User: How can a small protein grip a site that combines a strand edge, whose backbone needs hydrogen-bond partners, with a helix bearing both charged and nonpolar side chains? The target is phosphohistidine phosphatase from Kordiimonas.

Target sequence: MAKLFLLRHAKSDWGMGLPDHDRPLNARGQAAAAQMGQWLAKDDTCPKLVICSTAQRTRETLAILTEAGGLSFDVLYEPALYGAGTETIRQIIVTDAGQYESVLLIGHNPGFHDMAFRSAKGGDSELIRRLGAKYPTCTLSILEFDAPCLEQADLESGRLLNFVRPKDLT

Starting minibinder: QSILIRPKNGLFTSRFRLPDGEFLELDSPSEEVAFQVASEVQRVLATDPDALPPALERIREYVRARAV

Predicted complex (target, then binder):
């Protein structure tokens, strides 16, 4: 069954005269990204393809989690994912993820929160309630769909398998 | 325009289709360097493909300066 991993970038620093796109992670964000990488390394369904926003904070999140988890990905850096709404996120998934059984997206709110909540039509009611309330930085949703790949999935009829916040990792 | 980067043999490989139908592959020592290189190649191809040869000289210098 196809799986969608939605990771909001880790906590960023307020820019030192930098454009929003170029804002880096802060130290807390770096630590959270490393912990997430270690957690992902233990998941036997960890994706082989990452679709990552071009923003500095998403790229840093990816770089740190990859190193900390000892992971290896094919990475597609997608400018359209920067600040994307749910329809754009859908289009990116259908276009770029179709042959992979599972894919990790690294991006931004409110689009990632909205996408995860729209997709989570089943699963543990407590996890769905937490997802609906807040989507902190460096938070991961794992959604499963009754399809062989994400291109064929109804992305609004998923099952929430997990919702992992940074505080769940310590 | 999306950028695909694959880890290969301790390097990071990006691949680009040129206007003449040939392919250009570039290897970088890190994913960040690969991203910056790919972004510049795409910008040049979108703006003026004939500027690519001199841009590649600058890109190769950029990569060499960051090789370990």
């Amino acid at each position: 069954m196809a799986k969608l991993f939605l990771l909001r970038h880790a906590k960023s620093d307020w820019g030192m005269g930098l454009p929003d796109h170029d804002r880096p992670l802060n130290a807390r964000g770096q630590a959270a990204a490393a912990q997430m990488g270690q957690w992902l390394a233990k998941d036997d369904t960890c994706p082989k393809l990452v679709i990552c926003s071009t923003a500095q904070r998403t790229r840093e999140t990816l770089a740190i989690l990859t190193e900390a988890g000892g992971l290896s990905f094919d990475v597609l850096y997608e400018p359209a994912l920067y600040g994307a709404g749910t329809e754009t996120i859908r289009q990116i998934i259908v276009t770029d993820a179709g042959q992979y059984e599972s894919v990790l997206l690294i991006g931004h709110n409110p689009g990632f929160h909205d996408m995860a909540f729209r997709s989570a039509k089943g699963g543990d009611s407590e996890l769905i309630r937490r997802l609906g309330a807040k989507y902190p930085t460096c938070t991961l949703s794992i959604l499963e769909f009754d399809a062989p790949c994400l291109e064929q999935a109804d992305l609004e009829s998923g099952r929430l398998l997990n919702f992992v916040r940074p505080k769940d990792l310590t | 325009q999306s950028i695909l980067i694959r880890p290969k043999n301790g390097l990071f490989t990006s691949r680009f289709r040129l206007p003449d139908g040939e392919f250009l592959e570039l290897d970088s020592p890190s994913e960040e360097v690969a991203f910056q290189v790919a972004s510049e190649v795409q910008r040049v191809l979108a703006t003026d493909p004939d500027a690519l040869p001199p841009a590649l000289e600058r890109i190769r210098e950029y990569v060499r300066a960051r090789a370990v």

Expert: The binder pairs its first strand with the target's strand and lays its first helix alongside. All structures and outcomes here come from a predictive model, not from measurement, and real binding may differ. Each variant is compared with the reference, the best design so far.

User: Binder Ile3 makes a backbone hydrogen bond with target Tyr77. What does Ile3 to Leu do?

Expert: It is predicted to bind far more weakly. No reliable bound arrangement emerges, which the contacts do not explain, since leucine has the same backbone groups.

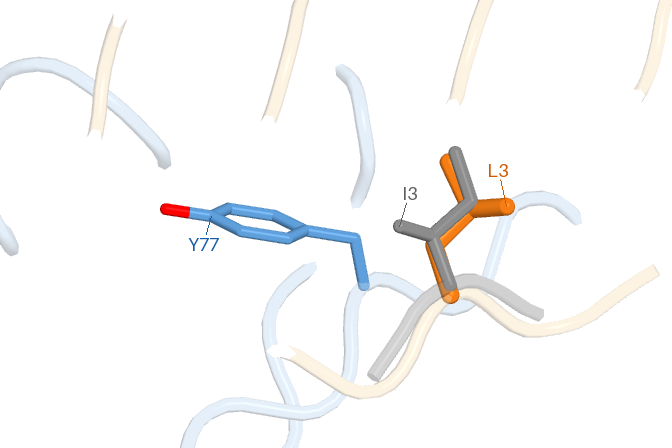
Binder Ile3 to Leu beside target Tyr77, with the old side chain gray, the new one orange and the target blue. Throughout, dashed lines are the polar contacts of just the one model drawn; the text counts only contacts that most of the models share.

User: Along that strand, Leu4 touches target Leu76, Ile5 pairs with target Val75 and touches Tyr77, and Arg6 forms a salt bridge with target Asp74. What about Leu4 to Asp, Ile5 to Met and Arg6 to Trp?

Expert: The calculation strongly disfavors this variant and cannot place it with confidence. Losing a nonpolar contact and a charge pair may contribute, but the substitutions cannot be judged separately.

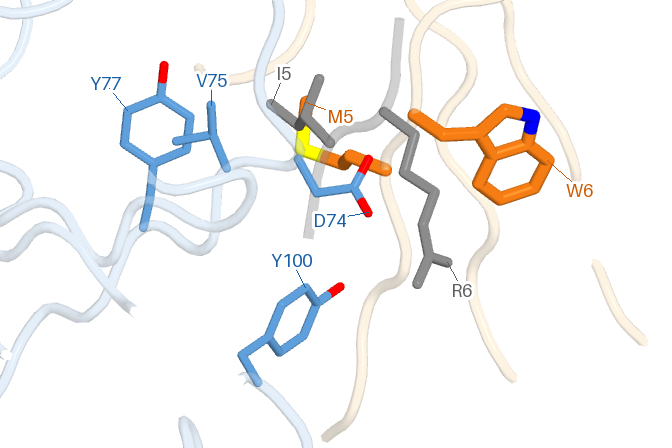
Binder Ile5 to Met and Arg6 to Trp, laid onto the reference pose, with target Asp74, Val75, Tyr77 and Tyr100.

User: And Leu4 to Pro alone, at the contact with target Leu76?

Expert: That is predicted to be very damaging, leaving no dependable complex. Proline restricts the backbone and lacks an amide hydrogen, so it probably distorts the pairing strand.

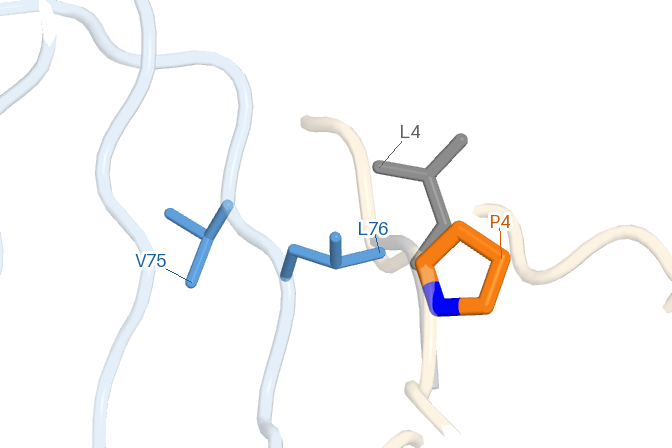
Binder Leu4 to Pro near target Val75 and Leu76.

User: What if Arg6 to Glu reverses the charge facing target Asp74?

Expert: Binding is predicted to be much worse, and the binder's placement becomes uncertain. The likely reason is that repulsion between carboxylates replaces the salt bridge.

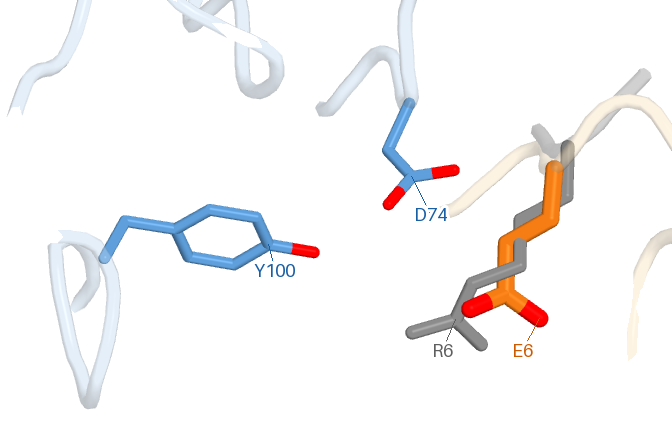
Binder Arg6 to Glu with target Asp74 and Tyr100.

User: In the binder's first helix, Glu31 lies against target Tyr77 and hydrogen-bonds to it. How does Glu31 to Leu fare?

Expert: It is predicted to bind far more tightly and becomes the reference. Leu31 rests on Leu62 and Ala63 of the target helix, a nonpolar patch that probably suits a hydrocarbon better than a charge. Binder Phe35 trades target Thr54 for Val75, while binder Ala38 and Gln42 meet target Tyr77 and binder Ile5 leaves it.

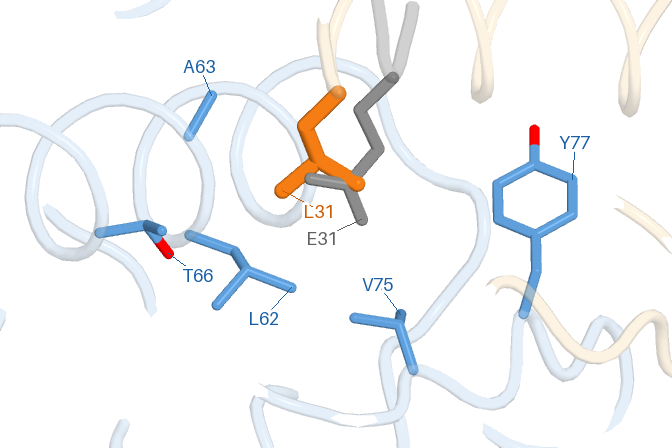
Binder Glu31 to Leu among target Leu62, Ala63, Thr66, Val75 and Tyr77.

User: Binder Gln1 grazes target Tyr77 and Pro79, Ser2 touches target Leu76 and Glu78, and Ile3 pairs with target Tyr77. What about Gln1 to Met, Ser2 to Gly and Ile3 to Gly?

Expert: The set is predicted to be tolerated, with little change, so the reference stays. Met1 settles against target Tyr77 and Pro79, while the glycines keep no firm contact. Binder Ile5 gains contact with target Val75 and Tyr77, and binder Glu32 bridges to target Arg59, but the contacts just gained by Phe35, Ala38 and Gln42 disappear. Gains may offset losses.

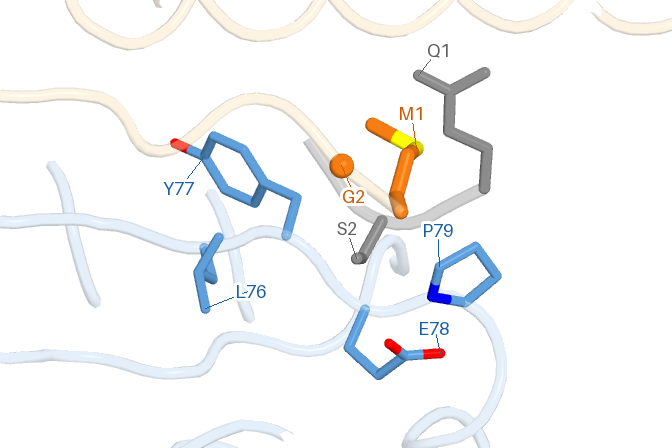
Binder Gln1 to Met and Ser2 to Gly near target Leu76, Tyr77, Glu78 and Pro79.

User: Binder Leu31 sits on target Leu62 and Ala63. What happens with Leu31 to Lys?

Expert: This is computed to be highly unfavorable. Lysine only skims the patch, and contacts gained elsewhere, including binder Glu32 with target Arg59, do not compensate. With both glutamate and lysine trailing leucine, the patch appears to disfavor either charge.

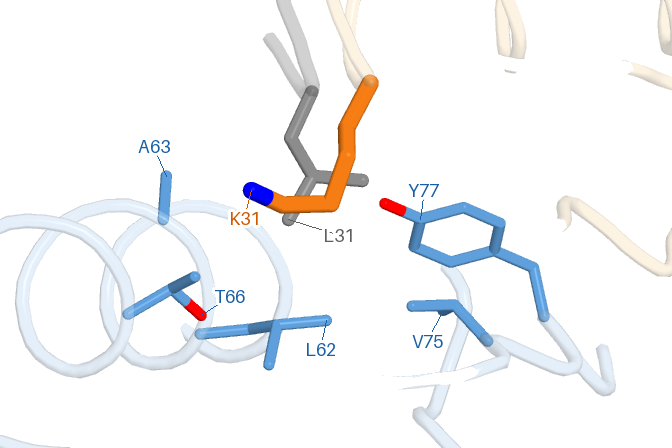
Binder Leu31 to Lys among target Leu62, Ala63, Thr66, Val75 and Tyr77.

User: Its helix neighbor Glu32 only brushes target Ala63 in the reference. What about Glu32 to Leu?

Expert: The variant is predicted to bind better, and the new reference carries both leucines. Leu32 contacts target Arg59 and Ala63, plausibly extending the nonpolar surface along the arginine's hydrocarbon stem. Binder Ser39 gains a hydrogen bond to target Tyr77, while binder Ser2 leaves target Leu76.

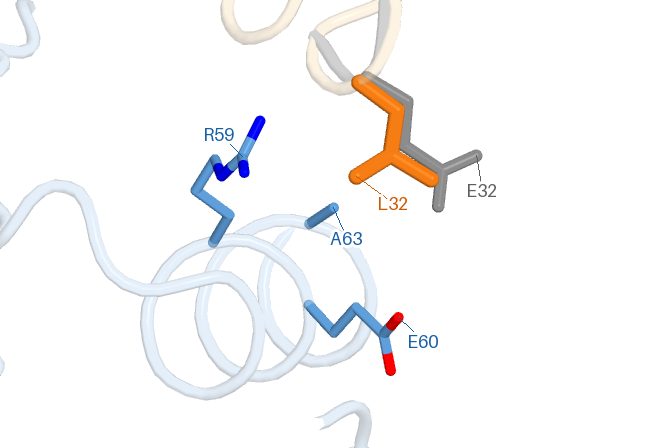
Binder Glu32 to Leu beside target Arg59, Glu60 and Ala63.

User: Binder Gln1 still grazes target Tyr77 and Pro79, Ile3 pairs with that tyrosine, and Leu4 touches target Leu76. How do Gln1 to Val, Ile3 to Leu and Leu4 to Ala compare?

Expert: Much weaker binding is predicted. Val1 stays marginal, Leu3 keeps the backbone bond and leans on target Tyr77, and Ala4 hardly reaches target Val75 and Leu76. Binder Arg6 also loses its salt bridge to target Asp74. The strand may sit less well, though no single substitution can be blamed.

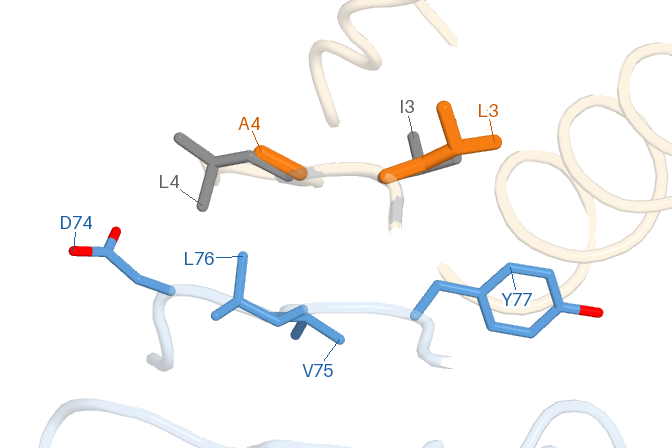
Binder Ile3 to Leu and Leu4 to Ala along target Asp74, Val75, Leu76 and Tyr77.

User: What does Leu32 to Asp do where the binder meets target Arg59 and Ala63?

Expert: It is disfavored by the calculation. Asp32 makes no lasting target contact despite the nearby arginine, probably being too short and polar to cover the surface that leucine does.

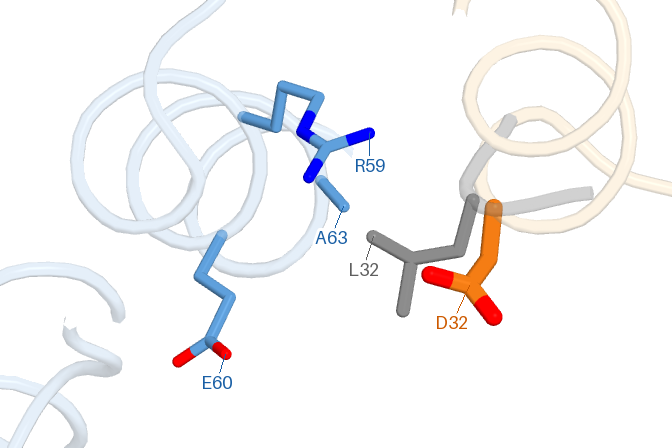
Binder Leu32 to Asp beside target Arg59, Glu60 and Ala63.

User: Binder Ser2 touches target Glu78, Leu4 touches target Leu76, and Phe35 lies among target Arg59, Leu62, Val75 and Tyr77. What about Ser2 to Ala, Leu4 to Gly and Phe35 to His?

Expert: Together they are predicted to be severely damaging, with no trustworthy binding geometry. Glycine could loosen the strand and histidine offers a smaller, more polar ring, but their individual effects are unresolved.

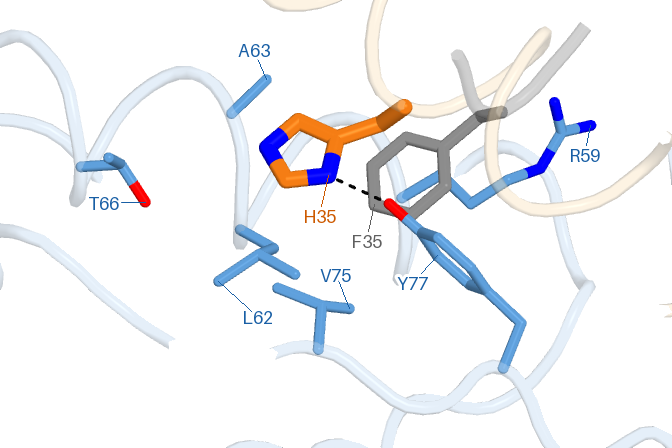
Binder Phe35 to His amid target Arg59, Leu62, Ala63, Thr66, Val75 and Tyr77.

User: And Ser2 to Ile alone, in the binder loop touching target Glu78?

Expert: It is predicted to bind worse. Ile2 loses that contact and only brushes target Leu76 and Asp96, although binder Ile3 gains contact with target Tyr77 and binder Leu32 with target Glu60. A bulky, branched side chain may fit poorly at this edge.

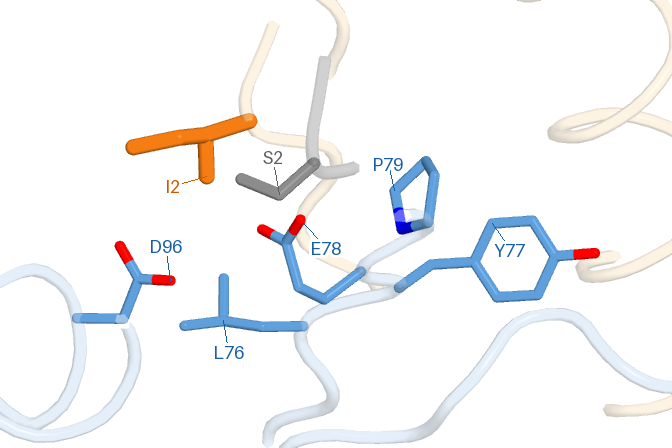
Binder Ser2 to Ile near target Leu76, Tyr77, Glu78, Pro79 and Asp96.

User: Binder Phe35 contacts target Arg59, Leu62, Val75 and Tyr77, and Gln42 contacts target Tyr77 and Pro79. Pro54, in the binder's second helix, has no stable target contact. What about Phe35 to Tyr, Gln42 to Glu and Pro54 to Ala?

Expert: The combination is computed to be favorable, and all three enter the reference. Tyr35 lies against target Thr54, Arg59 and Tyr77, while Glu42 and Ala54 make no persistent contact. Target Tyr77 gains binder Ile3 and Ile5 as packing partners but loses Ala38 and the Ser39 hydrogen bond, and target Leu76 exchanges binder Leu4 for Ser2. This reseating may help, but no substitution can take sole credit.

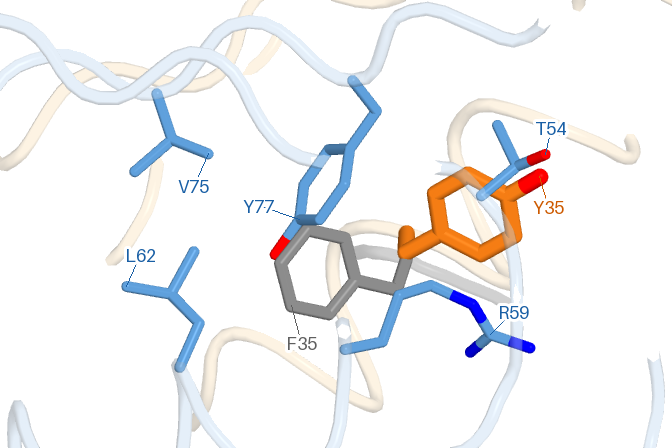
Binder Phe35 to Tyr amid target Thr54, Arg59, Leu62, Val75 and Tyr77.

User: Binder Ile5 bonds to the backbone of target Val75 and touches Tyr77. What follows from Ile5 to Arg?

Expert: The variant is predicted to bind far worse, and no convincing complex forms. A long, charged side chain is probably hard to accommodate where the strands meet beside the tyrosine ring.

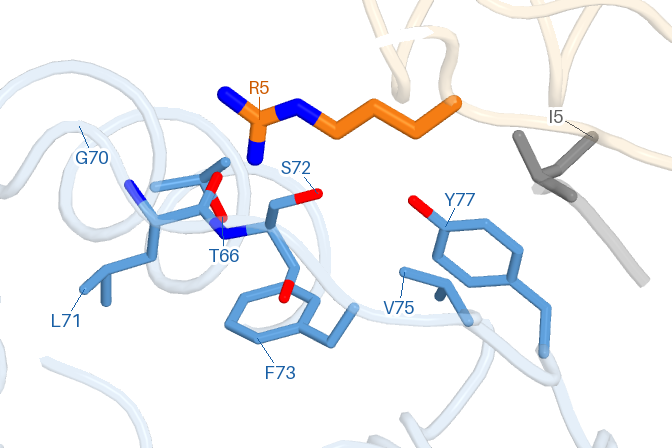
Binder Ile5 to Arg, laid onto the reference pose, with target Thr66, Gly70, Leu71, Ser72, Phe73, Val75 and Tyr77.

User: Phe23, in the binder's third strand, has no regular target contact. Binder Tyr35 touches target Thr54, Arg59 and Tyr77, and binder Gln36 grazes that arginine. What about Phe23 to Tyr, Tyr35 to Phe and Gln36 to Asp?

Expert: Predicted binding is about the same, and the reference stays. Each new residue repeats its predecessor's contact pattern, suggesting that the ring at position 35 matters more than its hydroxyl.

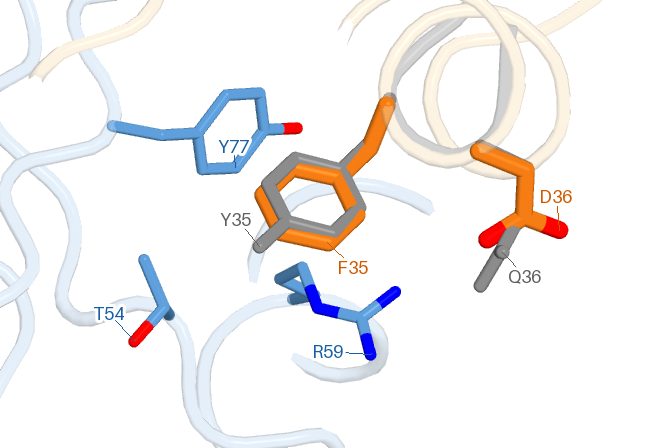
Binder Tyr35 to Phe and Gln36 to Asp near target Thr54, Arg59 and Tyr77.

User: What about Gln36 to Ala, at that glancing contact with target Arg59?

Expert: It is computed to be roughly neutral and is not carried forward. Ala36 has no sustained target contact, so the glutamine probably contributes little.

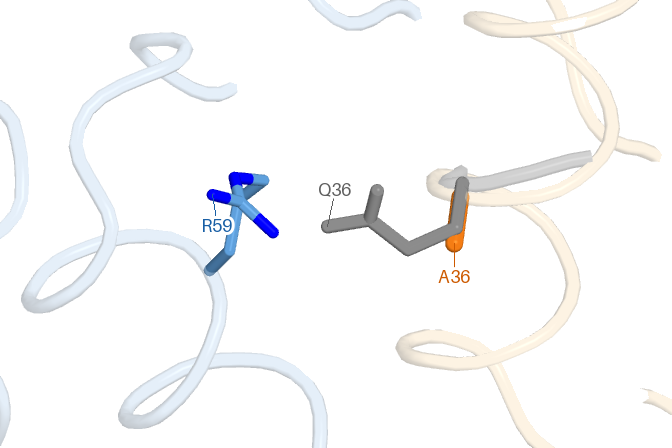
Binder Gln36 to Ala beside target Arg59.

User: Which design ranks best overall?

Expert: The one carrying Glu31 to Leu, Glu32 to Leu, Phe35 to Tyr, Gln42 to Glu and Pro54 to Ala. It is predicted to bind far better than the start, with a confidently modelled interface.

Its sequence: QSILIRPKNGLFTSRFRLPDGEFLELDSPSLLVAYQVASEVERVLATDPDALPAALERIREYVRARAV

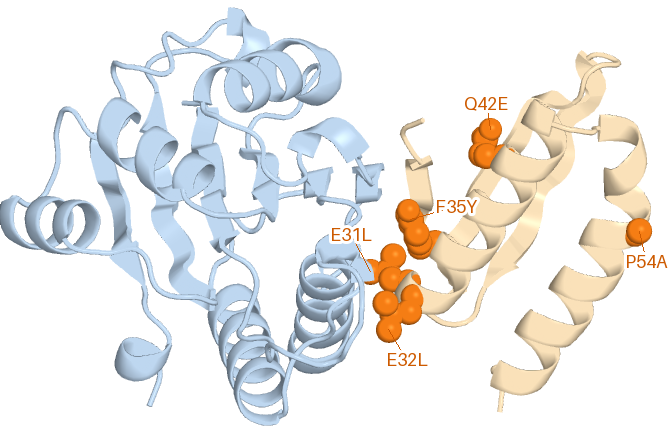
The final complex, with the target pale blue, the binder pale orange and side chains that differ from the start as orange spheres.

User: What does this target want from a binder?

Expert: The predictions favor a strand that pairs through Ile3 and Ile5 with target Tyr77 and Val75, with Arg6 supplying a positive charge opposite target Asp74. On the binder helix, they favor leucines at 31 and 32 against the surface around target Leu62 and Ala63, and either phenylalanine or tyrosine at 35, by target Arg59 and Tyr77. Binder position 36 appears permissive.

They disfavor charge at binder position 31, acidic residues at 6 or 32, arginine at 5, proline at 4 and isoleucine at 2. Leu4 is the safer choice, although most of its replacements come with other changes, and even the conservative Ile3 to Leu is predicted to be costly.